The target is a muconolactone isomerase domain-containing protein from Mesorhizobium.

Target sequence: MQFFALLTRNTEKFTDADFAPLLPGEAEQRRTLYAEGAVRQVWNRGDIPGSGMMFEARSDADVRGHLATLPLIKAGMMDISAIVPLNPYPGFGPKR

Starting nanobody, numbered sequentially along its chain: EVQLVESGGGVVQPGGSLRLSCAASGFSLSSYILYWYRQAAGIERELIASINVDGDAAYVDSVKGRFTISRDNSENTMYLQMNSLRAEDTGLYYCAALQVVNRRTPLGKKYWGQGTLVTVSS

All structures and binding outcomes described here are computed predictions, not measurements.

The first step is G108->L in the binder's CDR3, and predicted binding is much weaker. G108 hydrogen-bonds through its backbone to target K13, whereas the leucine variant cannot be placed on the target with confidence. Glycine allows backbone shapes that other residues resist, so the loop may need that freedom to make the bond.

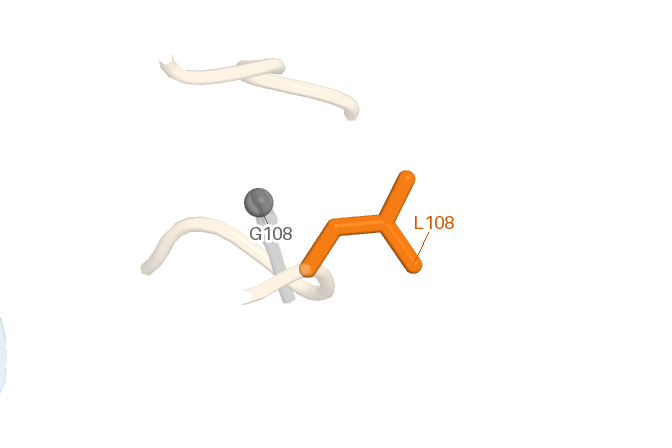
Close-up of G108->L, with the old side chain gray and the new one orange; target residues, blue in these close-ups, are too distant to appear here. Dashes in these pictures mark polar contacts in a single prediction; a bond that most other predictions lack is treated as absent in the text.

With I33->Y in CDR1, the modelled interaction gets much weaker. The isoleucine rests against A75, on a target helix, and the tyrosine variant has no reliable bound arrangement. A large aromatic ring may not fit so close to the helix.

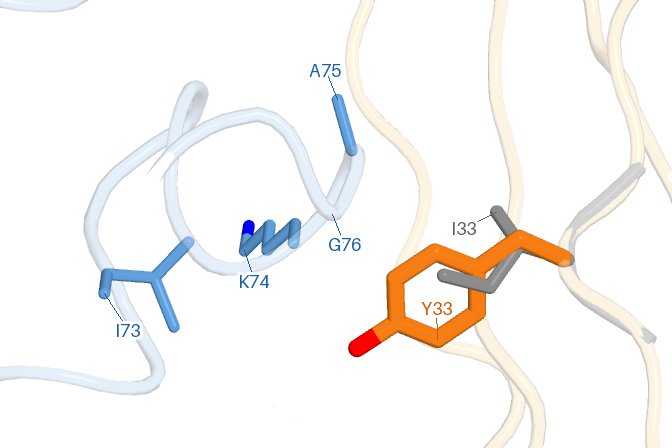
I33->Y, overlaid on the earlier design's pose, with target I73, K74, A75 and G76.

Y35->M, also in CDR1, leaves predicted binding far weaker. Y35 lies against target F14 and hydrogen-bonds to the backbone of target A75, linking a loop to a helix. Methionine is hydrophobic but has neither ring nor hydroxyl, which may be why the variant's placement is uncertain.

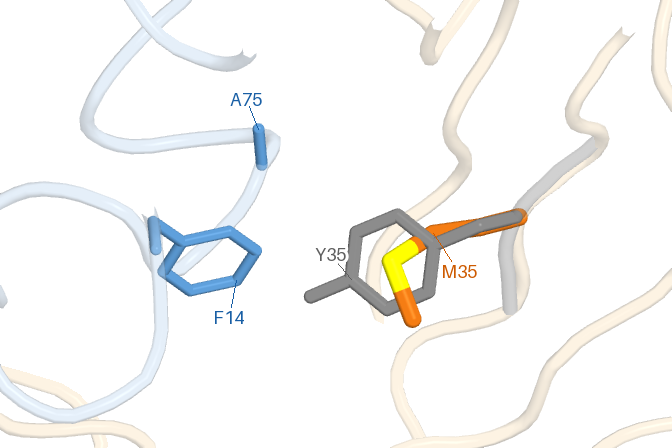
Y35->M, with target F14 and A75.

Next comes I33->T, and the modelled interaction becomes far weaker. The contact with target A75 gives way to a complex too uncertain to read. Threonine is branched like isoleucine but smaller and more polar, and probably makes a poorer partner for alanine's methyl group.

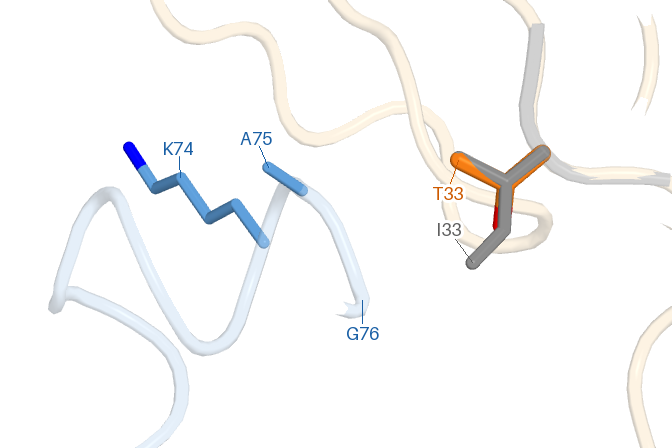
I33->T, overlaid on the earlier design's pose, with target K74, A75 and G76.

Predicted binding is much weaker with Y35->I + T105->S. The first change removes the side chain that bridges target F14 and A75, while the second trims a CDR3 residue that only grazes target D79. No dependable complex emerges. The methionine result casts suspicion on the loss of tyrosine, but this step cannot separate the two changes.

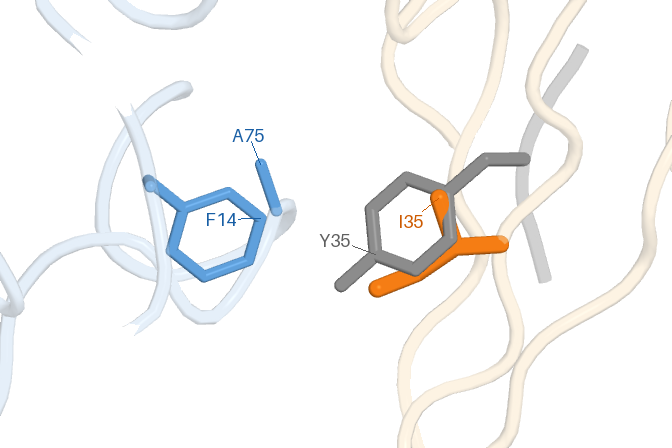
The Y35->I change, with target F14 and A75.

Under Y35->F, the modelled interaction gets much weaker. Phenylalanine keeps a ring that could meet target F14, yet the binder has no clear position on the target. Only the hydroxyl is missing, which suggests that the hydrogen bond to the backbone of target A75 matters greatly. Methionine and isoleucine lack that hydroxyl too.

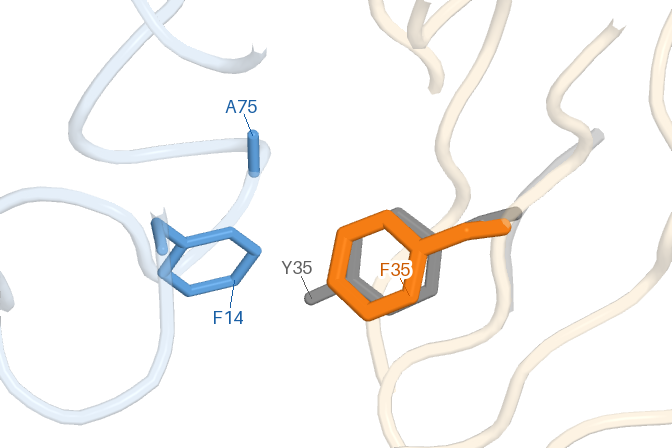
Y35->F, with target F14 and A75.

V101->P in CDR3 makes predicted binding weaker. V101 has no lasting contact with the target, and the proline variant cannot be reliably positioned, so contacts do not explain the result. Proline restricts the backbone and might distort the loop.

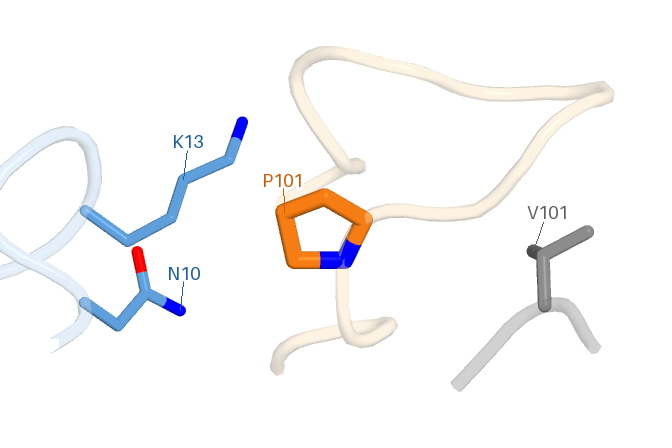
V101->P, overlaid on the earlier design's pose, with target N10 and K13.

The next step, I33->V, gives a weaker modelled interaction, though the loss is smaller than with tyrosine or threonine. Valine preserves the branched, nonpolar character of the residue facing target A75, which may account for the milder effect. Its own contacts are unclear because the complex is uncertain. The starting design remains the incumbent, the best so far.

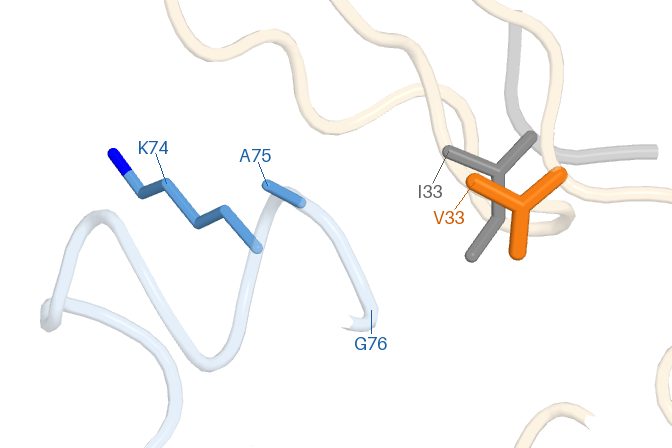
I33->V, with target K74, A75 and G76.

With P106->S in CDR3, predicted binding is much stronger. Proline only brushes target K13. Serine hydrogen-bonds through its backbone to target K13 and D79, and through its side chain to D79, which lies on a strand. The likely reason is that serine brings a backbone NH and a hydroxyl, both absent from proline and well suited to an acidic partner.

Elsewhere, the backbone of binder T105 gains a hydrogen bond to target N10, and binder Y35 and L47 settle against target A75 and M77, respectively. The backbone bond from binder A57 to target K74 is lost. This variant becomes the incumbent.

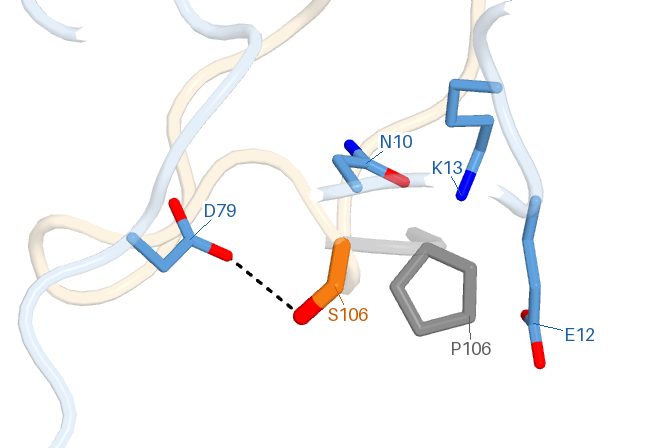
P106->S, with target N10, E12, K13 and D79.

On that background, L98->Q in CDR3 makes the modelled interaction far weaker. Leucine nestles against target K13 and F14, while the glutamine variant finds no convincing placement. The phenyl ring and the hydrocarbon stem of lysine offer a nonpolar surface that probably suits leucine better than an amide.

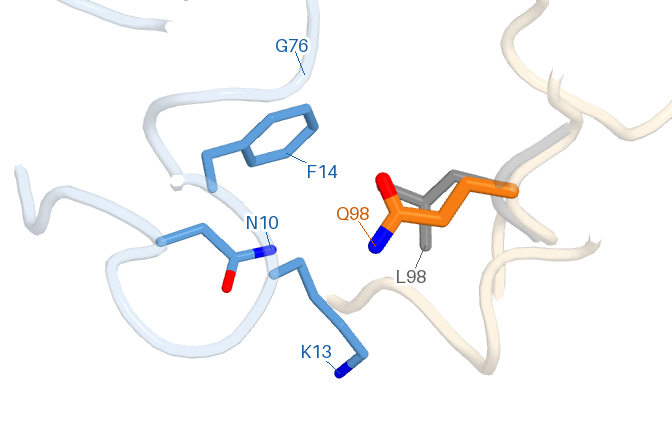
L98->Q, overlaid on the earlier design's pose, with target N10, K13, F14 and G76.

The CDR1 pair L29->I + I33->V yields stronger predicted binding. Neither residue at binder position 29 keeps a contact with the target, and position 33 goes from resting against target A75 to skimming K74 and A75, so the contacts do not explain the gain. I33->V alone weakens predicted binding in the starting design. The difference here could come from L29->I, from the presence of S106, or from both. The two changes join P106->S in the new incumbent.

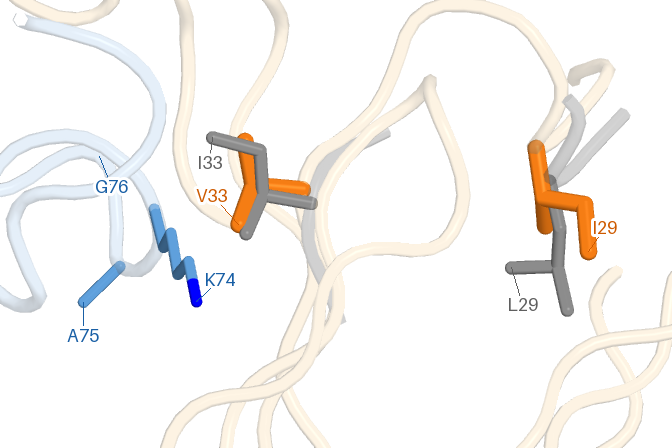
L29->I + I33->V, with target K74, A75 and G76.

After Y59->E in CDR2, predicted binding is essentially unchanged. Tyrosine makes only a glancing contact with target L22, and glutamate makes no persistent one, suggesting that this side chain contributes little. Binder R104 gains a hydrogen bond to the backbone of target S81, with no evident net benefit. The change is not carried forward.

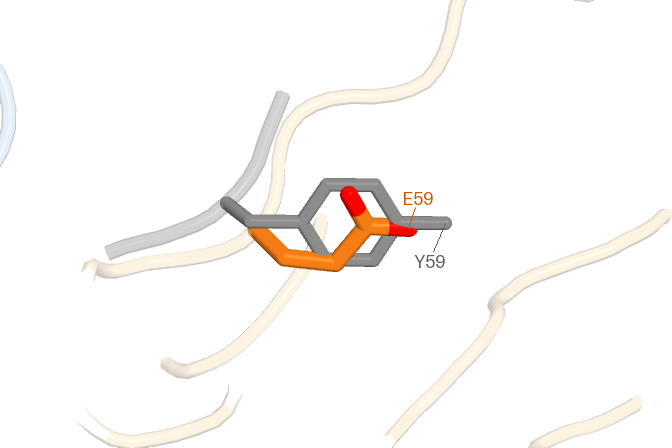
Y59->E, with no target residue near enough to be drawn.

The modelled interaction gets much weaker with R104->N in CDR3. Arginine lies against target D79, whereas asparagine scarcely reaches D79 and I80. A long, positively charged side chain plausibly suits this acidic spot on the strand, although the step does not distinguish lost reach from lost charge.

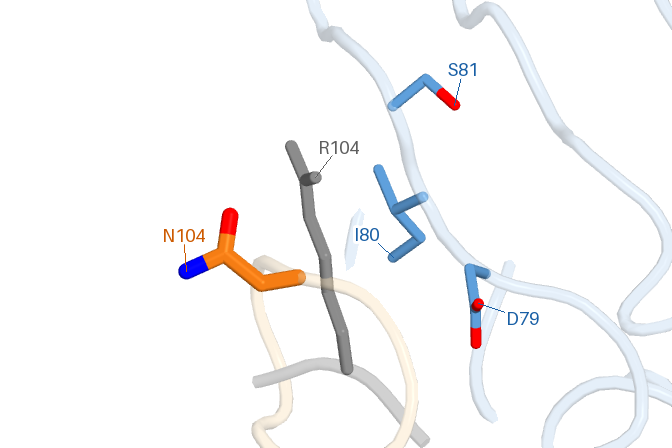
R104->N, with target D79, I80 and S81.

At the neighbouring position, R103->W makes predicted binding far weaker. Binder R103 sits near target R64, a pairing of like charges that looks unfavorable. Tryptophan removes that pairing and lightly touches target D79, and binder R104 gains its bond to the backbone of target S81. These contacts do not account for the loss. Arginine may support the loop's shape, or the bulky ring may disturb it. The incumbent keeps both arginines.

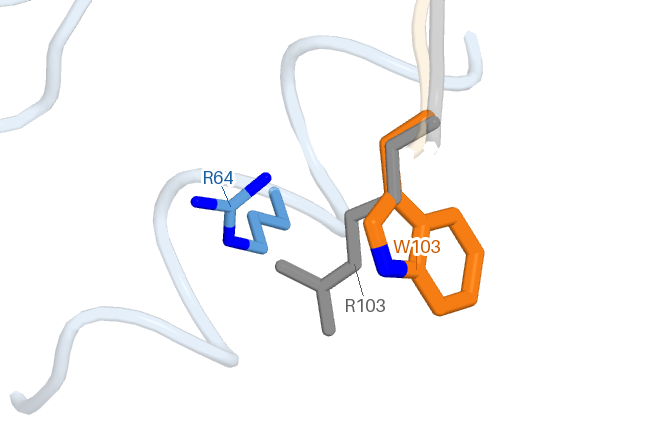
R103->W, with target R64.

For S50->K + N52->Y in CDR2, the modelled interaction is much weaker. In the incumbent, S50 sits against target A75 and N52 just reaches target K74; the variant has no trustworthy bound arrangement. Both replacements are larger and may crowd the helix, and the lysine could bring positive charge near target K74. Neither change can be blamed alone.

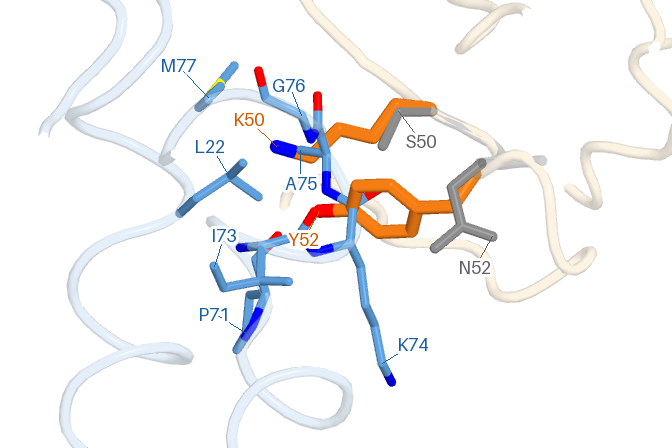
S50->K + N52->Y, overlaid on the earlier design's pose, with target L22, P71, I73, K74, A75, G76 and M77.

With A58->V in CDR2, the modelled interaction gets stronger. In the incumbent, alanine has only faint contact with target P71 and K74. Valine fits against both and also reaches target L22, so its added methyl groups appear to fill a nonpolar space between helices. Binder R104 again bonds to the backbone of target S81, but that bond also accompanies Y59->E and R103->W, making the packing the likelier explanation. The change is kept.

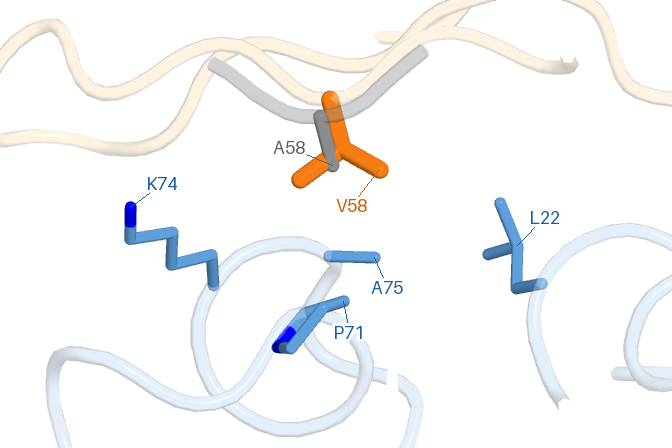
A58->V, with target L22, P71, K74 and A75.

The best design overall carries L29->I + I33->V + A58->V + P106->S. Its predicted binding is much stronger than that of the starting design, and its interface is modelled with confidence.

Final sequence: EVQLVESGGGVVQPGGSLRLSCAASGFSISSYVLYWYRQAAGIERELIASINVDGDAVYVDSVKGRFTISRDNSENTMYLQMNSLRAEDTGLYYCAALQVVNRRTSLGKKYWGQGTLVTVSS

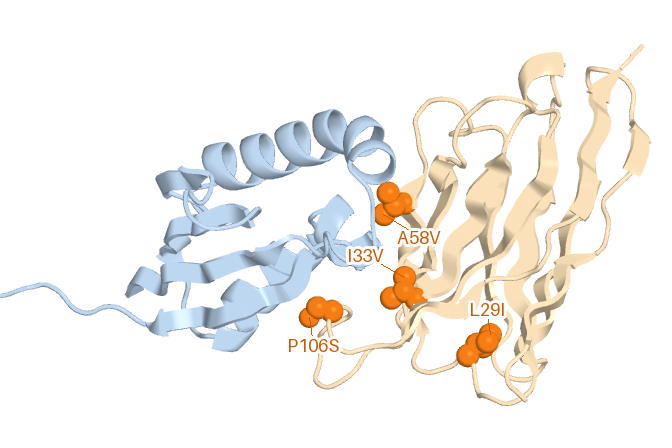
The whole final complex, with the target pale blue, the binder pale orange and the side chains that differ from the start shown as orange spheres.

Against this target, the predictions favor a binder that combines close nonpolar packing with a hydrogen-bonding CDR3. For the packing, they favor tyrosine at binder position 35, with its ring against target F14 and its hydroxyl bonded to the backbone of target A75. Leucine at 98 covers target K13 and F14, and valine at 58 fits among target L22, P71 and K74. A branched nonpolar residue is preferred at 33, with valine favored only in the company of I29 and S106. Binder S50 and D56 rest on target A75 and K74, and framework residues L47 and V60 extend the contact, though none of these is tested alone.

In CDR3, the predictions favor serine at 106 for hydrogen bonds to target K13 and D79, glycine at 108 for its backbone bond to K13, and arginine at 104 against D79. Arginine is also preferred to tryptophan at 103, despite the nearby like charge. Binder T105 adds hydrogen bonds to target N10, G76 and D79, and binder K110 bonds to the backbone of target K13.

The predictions argue against removing the hydroxyl at binder position 35, putting a bulky or polar residue at 33, making 98 polar, shortening and neutralizing 104, or enlarging 50 and 52 together. They also disfavor residues likely to constrain the CDR3 backbone: proline at 101 or 106, and leucine at 108.